Side-chain replacements in a minibinder against a DUF4168 protein

The starting design was a helical minibinder of 72 residues that rested its first and third helices against a DUF4168 domain-containing protein from Flavobacteriaceae.

Target: MMKLIMFFFVLSLSGNLTEIRNLYSNVSSSKEKQQDFITYMQKADTKKPVFQAYKGAALILQSKNTTVKNDRKQLFVNGAGLIDKSVNKEPENIEIRLIRLSIQENIPKALKYNSNIQEDVTFINKNLNHIKDSELKSYVQRYVKQSKSFK

Starting design: DKMFDVDNLTLEEFLELARDIADDAREYGDDELAAAAEDLYERAERTGYTDELRDEVEERAEETFDLFMDSN

Co-folded model of the target and the binder:
């Protein structure tokens, strides 16, 4: 009984982040996959800063599919704000730093959300080998292998 | 908060934005947008900018966002 309850809570927490990471890692595969992530994050509880950061990323991706200028700008500014707020709440959270990097390194320079790229690369390089959660470590390592900012 | 806010740019910020648009356009392979952004840069550098130039740079920044929409 006790073992099953503990196992259930661990799977539930890990399952939420595992699903979000899976959805987020596929957002560039198609507009459908991008929409799957956006839709998922619309219903997510964002009390935890890491979920707030993923919500911010979802708003920025939603702005890509929005043609009304005021709505697009508002989504982008609000999304960037949620990400920055999440970094401020947990500045040592490597997953939040990775989310900010993944957005900023893929945004055109003209949109002016690109000032933290080197800072976040430096933080991730310094702390990658200290990640204790093996799923998170593998997730971060896969991104580092693909990212132009780490080459 | 500062994305597409062209009403309050200094001339230096306008020139930087026009250069960033040109660089983004080249990265996406859009030579026409790059040339248009460079023309905006040169015109604003010569004469300072006007309401017309602010409208033009906003339009070119929106085109850059459209490239971003198609890139993933």
């Amino acid at each position: 009984m006790m073992k099953l309850i503990m196992f259930f809570f661990v799977l539930s927490l890990s399952g939420n982040l595992t699903e979000i990471r899976n959805l987020y890692s596929n957002v560039s595969s198609s507009k459908e996959k991008q929409q799957d992530f956006i839709t998922y994050m619309q219903k997510a509880d964002t009390k935890k800063p890491v979920f707030q950061a993923y919500k911010g990323a979802a708003l920025i991706l939603q702005s890509k599919n929005t043609t009304v200028k005021n709505d697009r700008k508002q989504l982008f500014v609000n999304g960037a704000g949620l990400i920055d707020k999440s970094v401020n709440k947990e500045p040592e959270n490597i997953e939040i730093r990775l989310i900010r990097l993944s957005i900023q390194e893929n945004i055109p320079k003209a949109l002016k959300y690109n000032s933290n790229i080197q800072e976040d690369v430096t933080f991730i390089n310094k702390n990658l080998n200290h990640i204790k959660d093996s799923e998170l470590k593998s997730y971060v390592q896969r991104y580092v292998k693909q990212s132009k900012s780490f080459k | 908060d500062k994305m597409f806010d062209v009403d309050n740019l200094t001339l230096e910020e306008f020139l930087e934005l026009a250069r960033d648009i040109a660089d983004d356009a080249r990265e996406y392979g859009d030579d026409e947008l790059a040339a248009a952004a460079e023309d905006l840069y040169e015109r604003a550098e010569r004469t300072g900018y006007t309401d017309e130039l602010r409208d033009e740079v906003e339009e070119r920044a929106e085109e850059t966002f459209d490239l971003f929409m198609d890139s993933n």

Nothing here was measured; every structure and outcome was computed.

Helix 1 of the binder lay along target Pro108, Lys109 and Ala110, its acidic side chains pairing with nearby lysines. Helix 3 set Phe65 and Phe68 against a patch that included target Lys64, Arg72, Ile107 and Leu111, while the binder's N-terminal loop reached target Phe76.

In round 1, the call for Leu17→Asn in binder helix 1 was that predicted binding went down. Leucine had rested on target Ala110, whereas asparagine hydrogen-bonded to target Lys112. An exposed hydrogen bond, which competes with water, was probably poor compensation for a nonpolar contact. The starting sequence remained the working design.

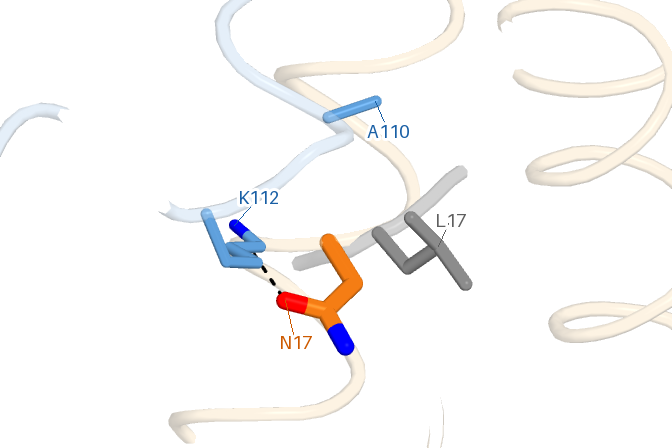
Leu17→Asn near target Ala110 and Lys112, with the old side chain in gray, the new one in orange and target residues in blue. Throughout, dashed lines are the polar contacts of just the one model drawn; a bond that most other predictions lack is treated as absent in the text.

In round 2, modelled affinity after Phe65→Leu stood level with that of the working design. The smaller side chain lost target Ser63 but still met Arg72 and Leu111, suggesting that nonpolar bulk could serve here without an aromatic ring. Phenylalanine was retained.

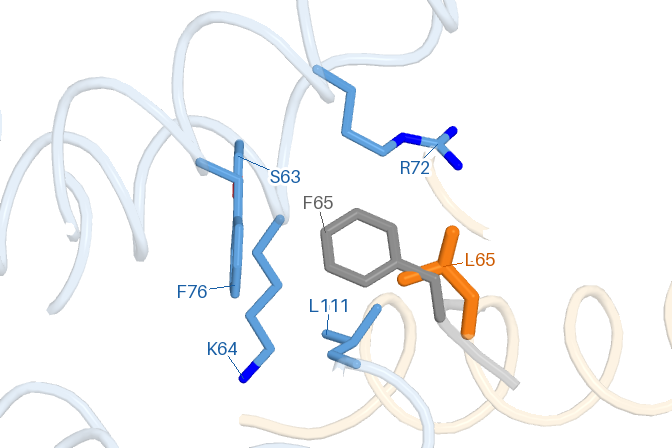
Phe65→Leu among target Ser63, Arg72, Phe76 and Leu111.

Round 3 put Asp20→Tyr/Phe68→Leu on the binder, and predicted binding fell far below the working design's. Tyrosine still lay against target Lys109 and Ala110 but could not form the salt bridge to Lys112. Leu68 lost target Ile107 and a backbone hydrogen bond to Lys64, and binder Asp23 parted from target Lys109. Either replacement could have done the damage, and both were dropped.

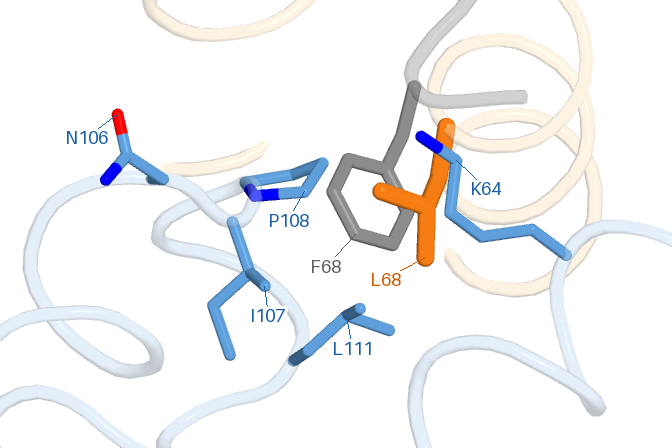
Phe68→Leu beside target Lys64, Ile107, Pro108 and Leu111.

For Asp20→Val/Met69→Leu in round 4, the prediction was weaker binding. The salt bridge to target Lys112 vanished again, and position 69 lost its backbone hydrogen bond to target Lys31. New salt bridges elsewhere apparently did not make up the difference, and the pair was discarded.

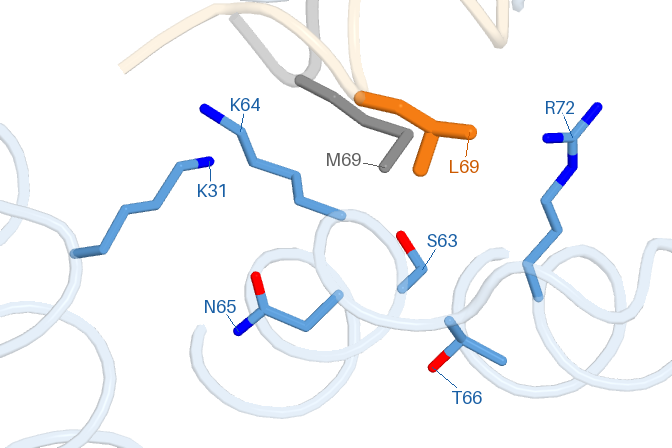
Met69→Leu near target Lys31, Lys64 and Arg72.

After Ile21→Met in round 5, expected affinity matched that of the working design. Both side chains only grazed target Ala110 from helix 1, so the interface had little reason to change. Isoleucine stayed.

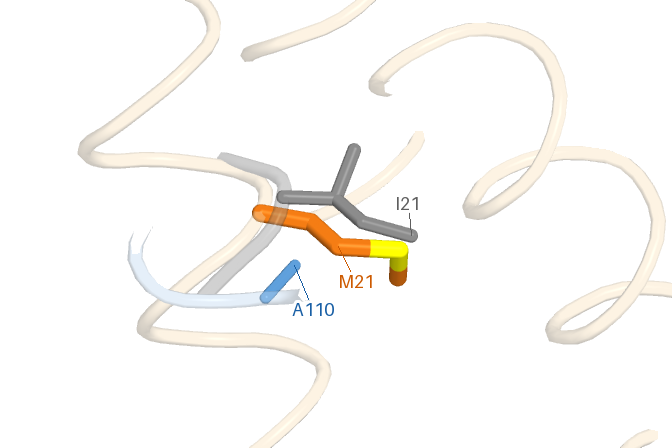
Ile21→Met beside target Ala110.

Round 6 placed Met69→Tyr near the end of helix 3, and computed binding was flat. The ring kept target Lys64 and traded Arg72 for Asn65 and Thr67, while backbone hydrogen bonds to target Lys31 and Lys64 disappeared. Gains and losses may have cancelled, and tyrosine was not adopted.

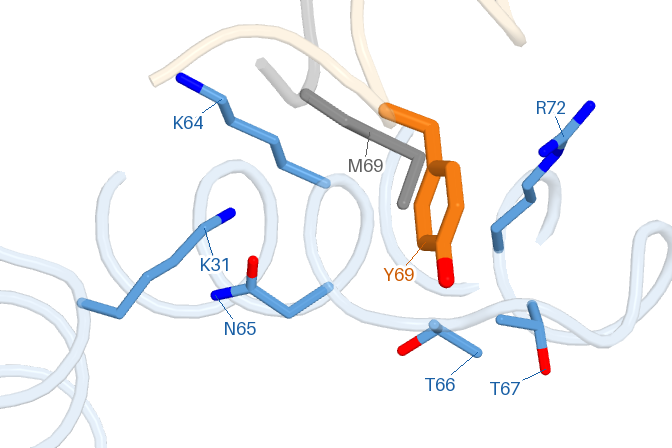
Met69→Tyr with target Lys64, Asn65, Thr67 and Arg72.

The call for Glu27→Leu in round 7 was a drop in predicted binding. Glutamate had reached from helix 1 to form a salt bridge with target Lys148, whereas leucine found no lasting partner. A hydrocarbon side chain offers nothing to a lysine's charge, which plausibly explained the loss, although helix 3 contacts also shifted. Glutamate was kept.

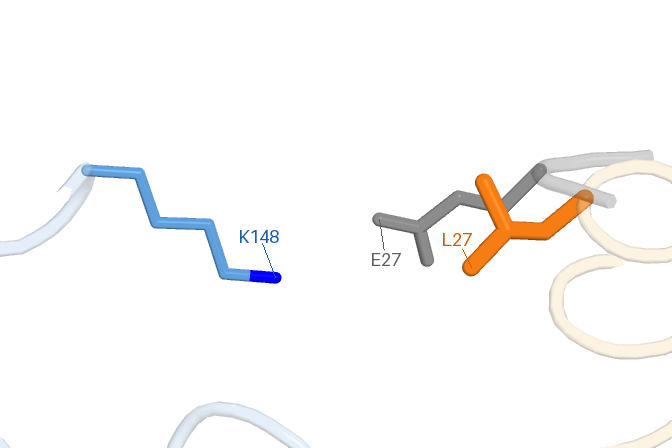
Glu27→Leu near target Lys148.

In round 8, modelled affinity after Ala61→Leu stood above that of the working design. Alanine, in helix 3, had made no consistent contact, but leucine reached target Ala110, probably burying more nonpolar surface. Binder Phe4 also picked up target Lys73, though binder Phe68 lost its backbone hydrogen bond. This variant became the working design.

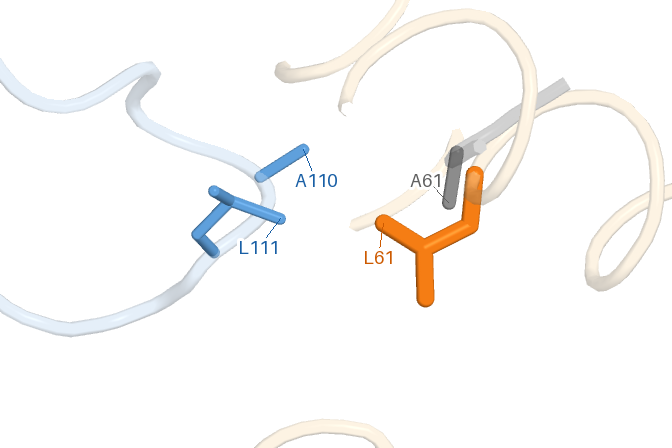
Ala61→Leu beside target Ala110 and Leu111.

Round 9 introduced Asp24→Glu/Tyr28→His into helix 1, and predicted binding declined. Aspartate had hydrogen-bonded to the backbone of target Lys109 and Ala110; glutamate, with the same charge but an extra methylene, did not. Histidine gave up tyrosine's contact with target Pro108. The binder also shifted and lost salt bridges to target Lys109 and Lys148. Exact fit seemed to matter here, but the two effects could not be separated, and neither replacement was kept.

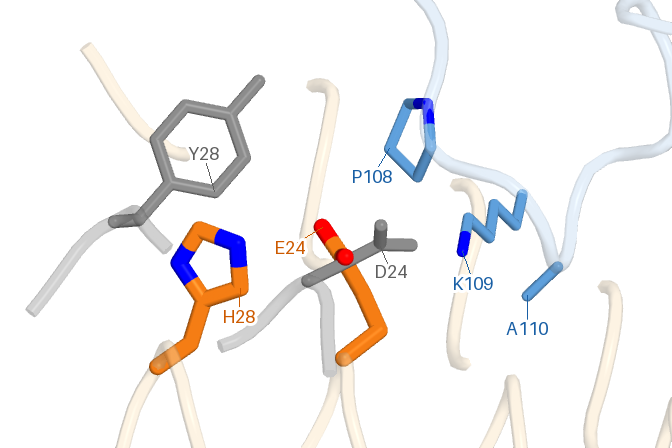
Asp24→Glu/Tyr28→His near target Pro108, Lys109 and Ala110.

For Ala25→Gly/Asp70→Glu in round 10, the prediction was stronger binding. Position 25 in helix 1 had no lasting contact before or after, Glu70 in helix 3 merely brushed target Lys31, and binder Met69 gained target Thr67. These small changes did not explain the result. Both replacements entered the working design.

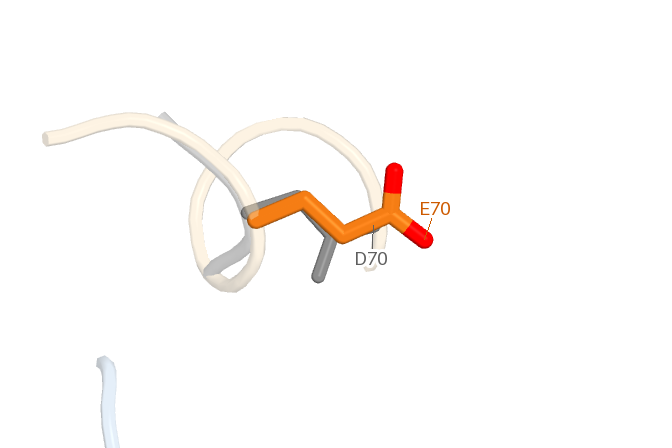
Asp70→Glu on the binder, with no target residue close enough to be drawn.

After Ser71→Leu in round 11, expected affinity stood below that of the working design. By then this serine in the C-terminal tail was hydrogen-bonding to target Lys31 and Lys64. Leucine, lacking a hydroxyl, kept only a backbone bond to Lys64, and neighbouring binder residues lost hydrogen bonds too. Serine probably helped organize this polar network, and it stayed.

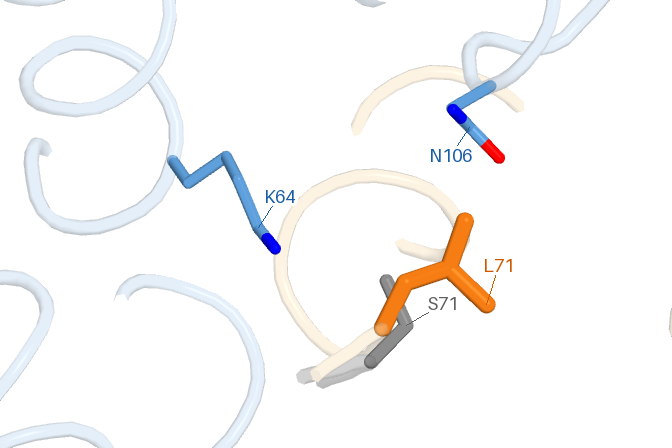
Ser71→Leu near target Lys64 and Asn106.

Round 12 put Asp20→Trp/Phe65→Glu on the binder, and predicted binding dropped steeply. The variant could not be placed reliably on the target, so its contacts were unknown. Tryptophan removed the charge that had paired with target Lys112, while glutamate put a charge where a ring had covered target Leu111. Either could have been costly, and the pair was rejected.

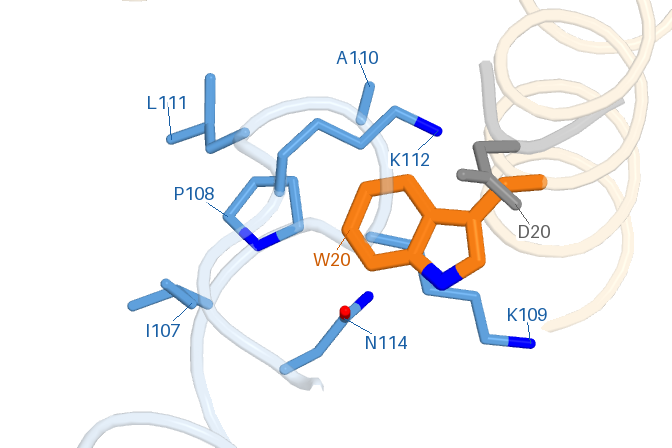
Asp20→Trp, laid onto the earlier design's pose, with target Lys109, Ala110 and Lys112.

The call for Glu16→Asp/Glu62→Asp in round 13 was that computed binding held steady. Position 16 in helix 1 only skimmed target Lys112 either way. In helix 3, Asp62 kept the salt bridge to target Lys69 and added one to Arg72, with no evident benefit. The working design was unchanged.

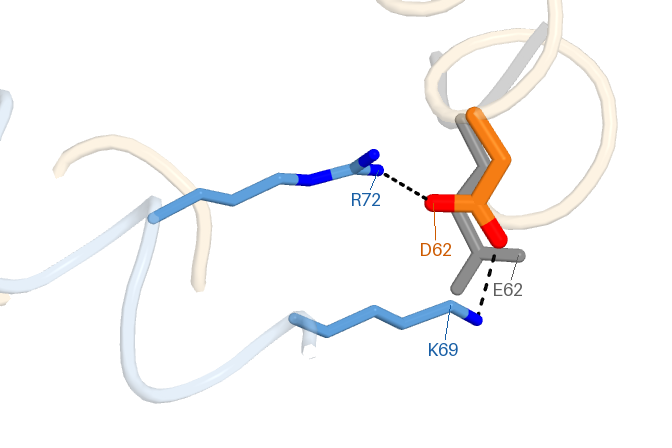
Glu62→Asp with target Lys69 and Arg72.

In round 14, modelled affinity after Met69→Ala rose above that of the working design. Alanine still touched target Lys64 but lost Thr67 and the backbone hydrogen bond to Lys31. The gains lay elsewhere: binder Glu62 acquired a backbone hydrogen bond to target Arg72 and a salt bridge to Lys73, and binder Phe65 reached target Phe76. Trimming the side chain may have let helix 3 settle in a way that methionine, leucine and tyrosine had not. Alanine was carried forward.

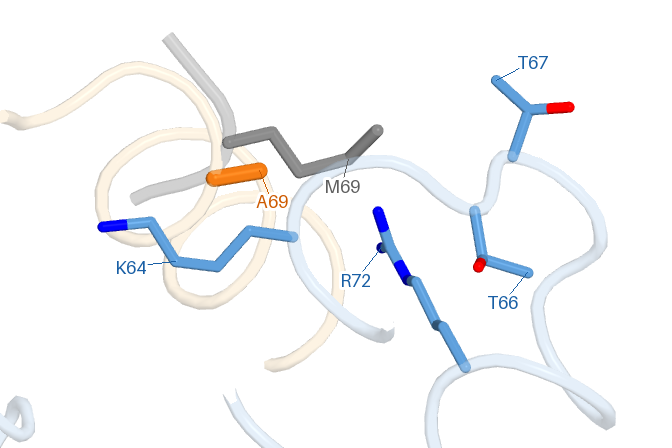
Met69→Ala near target Lys64, Thr67 and Arg72.

Round 15 made Glu62→Asp alone, and predicted binding was flat against the working design. The shorter acid kept its salt bridge to target Lys73 and exchanged the one to Arg72 for one to Lys69. These flexible basic side chains could apparently accommodate either length. Glutamate remained.

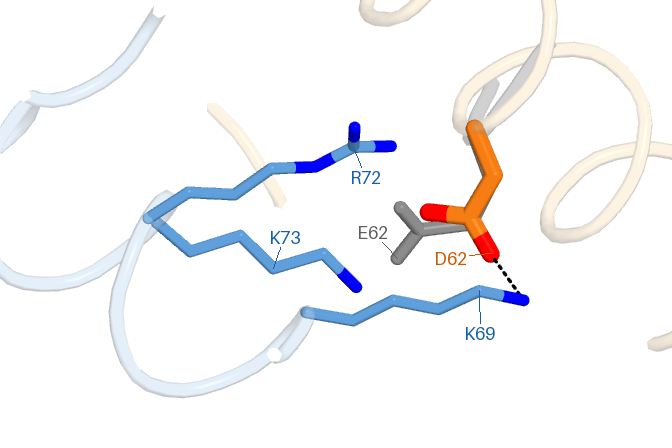
Glu62→Asp among target Lys69, Arg72 and Lys73.

For Tyr28→Val/Thr64→Ile in round 16, the prediction was essentially unchanged binding. Valine no longer reached target Pro108, while isoleucine in helix 3 kept threonine's contact with that proline and added target Ala110 and Leu111. A loss on one helix may have offset a gain on the other, but neither replacement was tried alone. The pair was set aside.

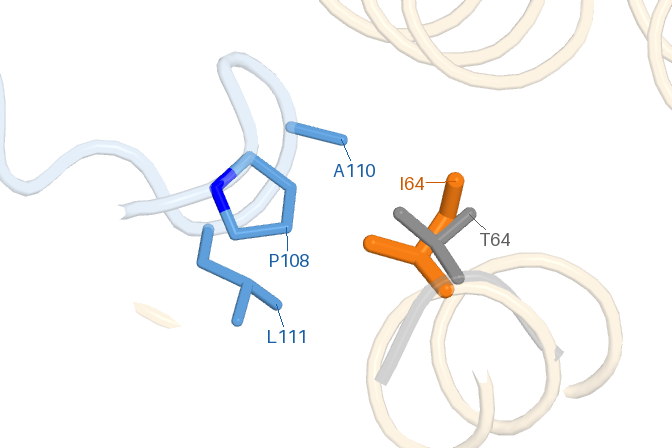
Thr64→Ile beside target Pro108, Ala110 and Leu111.

The best design overall came from round 14 and carried Ala25→Gly/Ala61→Leu/Met69→Ala/Asp70→Glu. Its predicted binding was far better than at the start, and its interface was modelled with confidence.

Final design: DKMFDVDNLTLEEFLELARDIADDGREYGDDELAAAAEDLYERAERTGYTDELRDEVEERLEETFDLFAESN

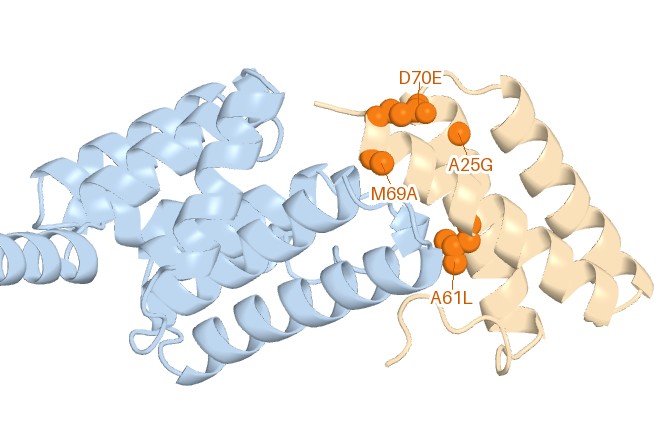
The whole final complex, with the target in pale blue, the binder in pale orange and side chains that differ from the start as orange spheres.

Taken together, the predictions favored a nonpolar centre bordered by acids. Binder Leu17 and Leu61 covered target Ala110, while binder Phe4, Phe65 and Phe68 gathered around target Phe76 and Leu111, with leucine tolerated at binder position 65. At the border, binder Asp20 and Asp23 paired with target Lys112 and Lys109 respectively, binder Asp24 held the target backbone, and either acid served at position 62. Toward the binder's tail, the preference was for a small side chain at 69 and a hydrogen-bonding serine at 71. Gly25 and Glu70 were supported only as a pair.

The predictions argued against polar asparagine at binder position 17 and against leucine at 27 or 71, although Glu27's salt bridge was absent from the final model. Every variant that altered binder Asp20, Asp24 or Phe68, or put a charge at 65, was also predicted to bind more weakly. Each of those carried a second replacement, so individual blame remained uncertain, but the favored course was to keep the short acids on helix 1 and the nonpolar face of helix 3 intact.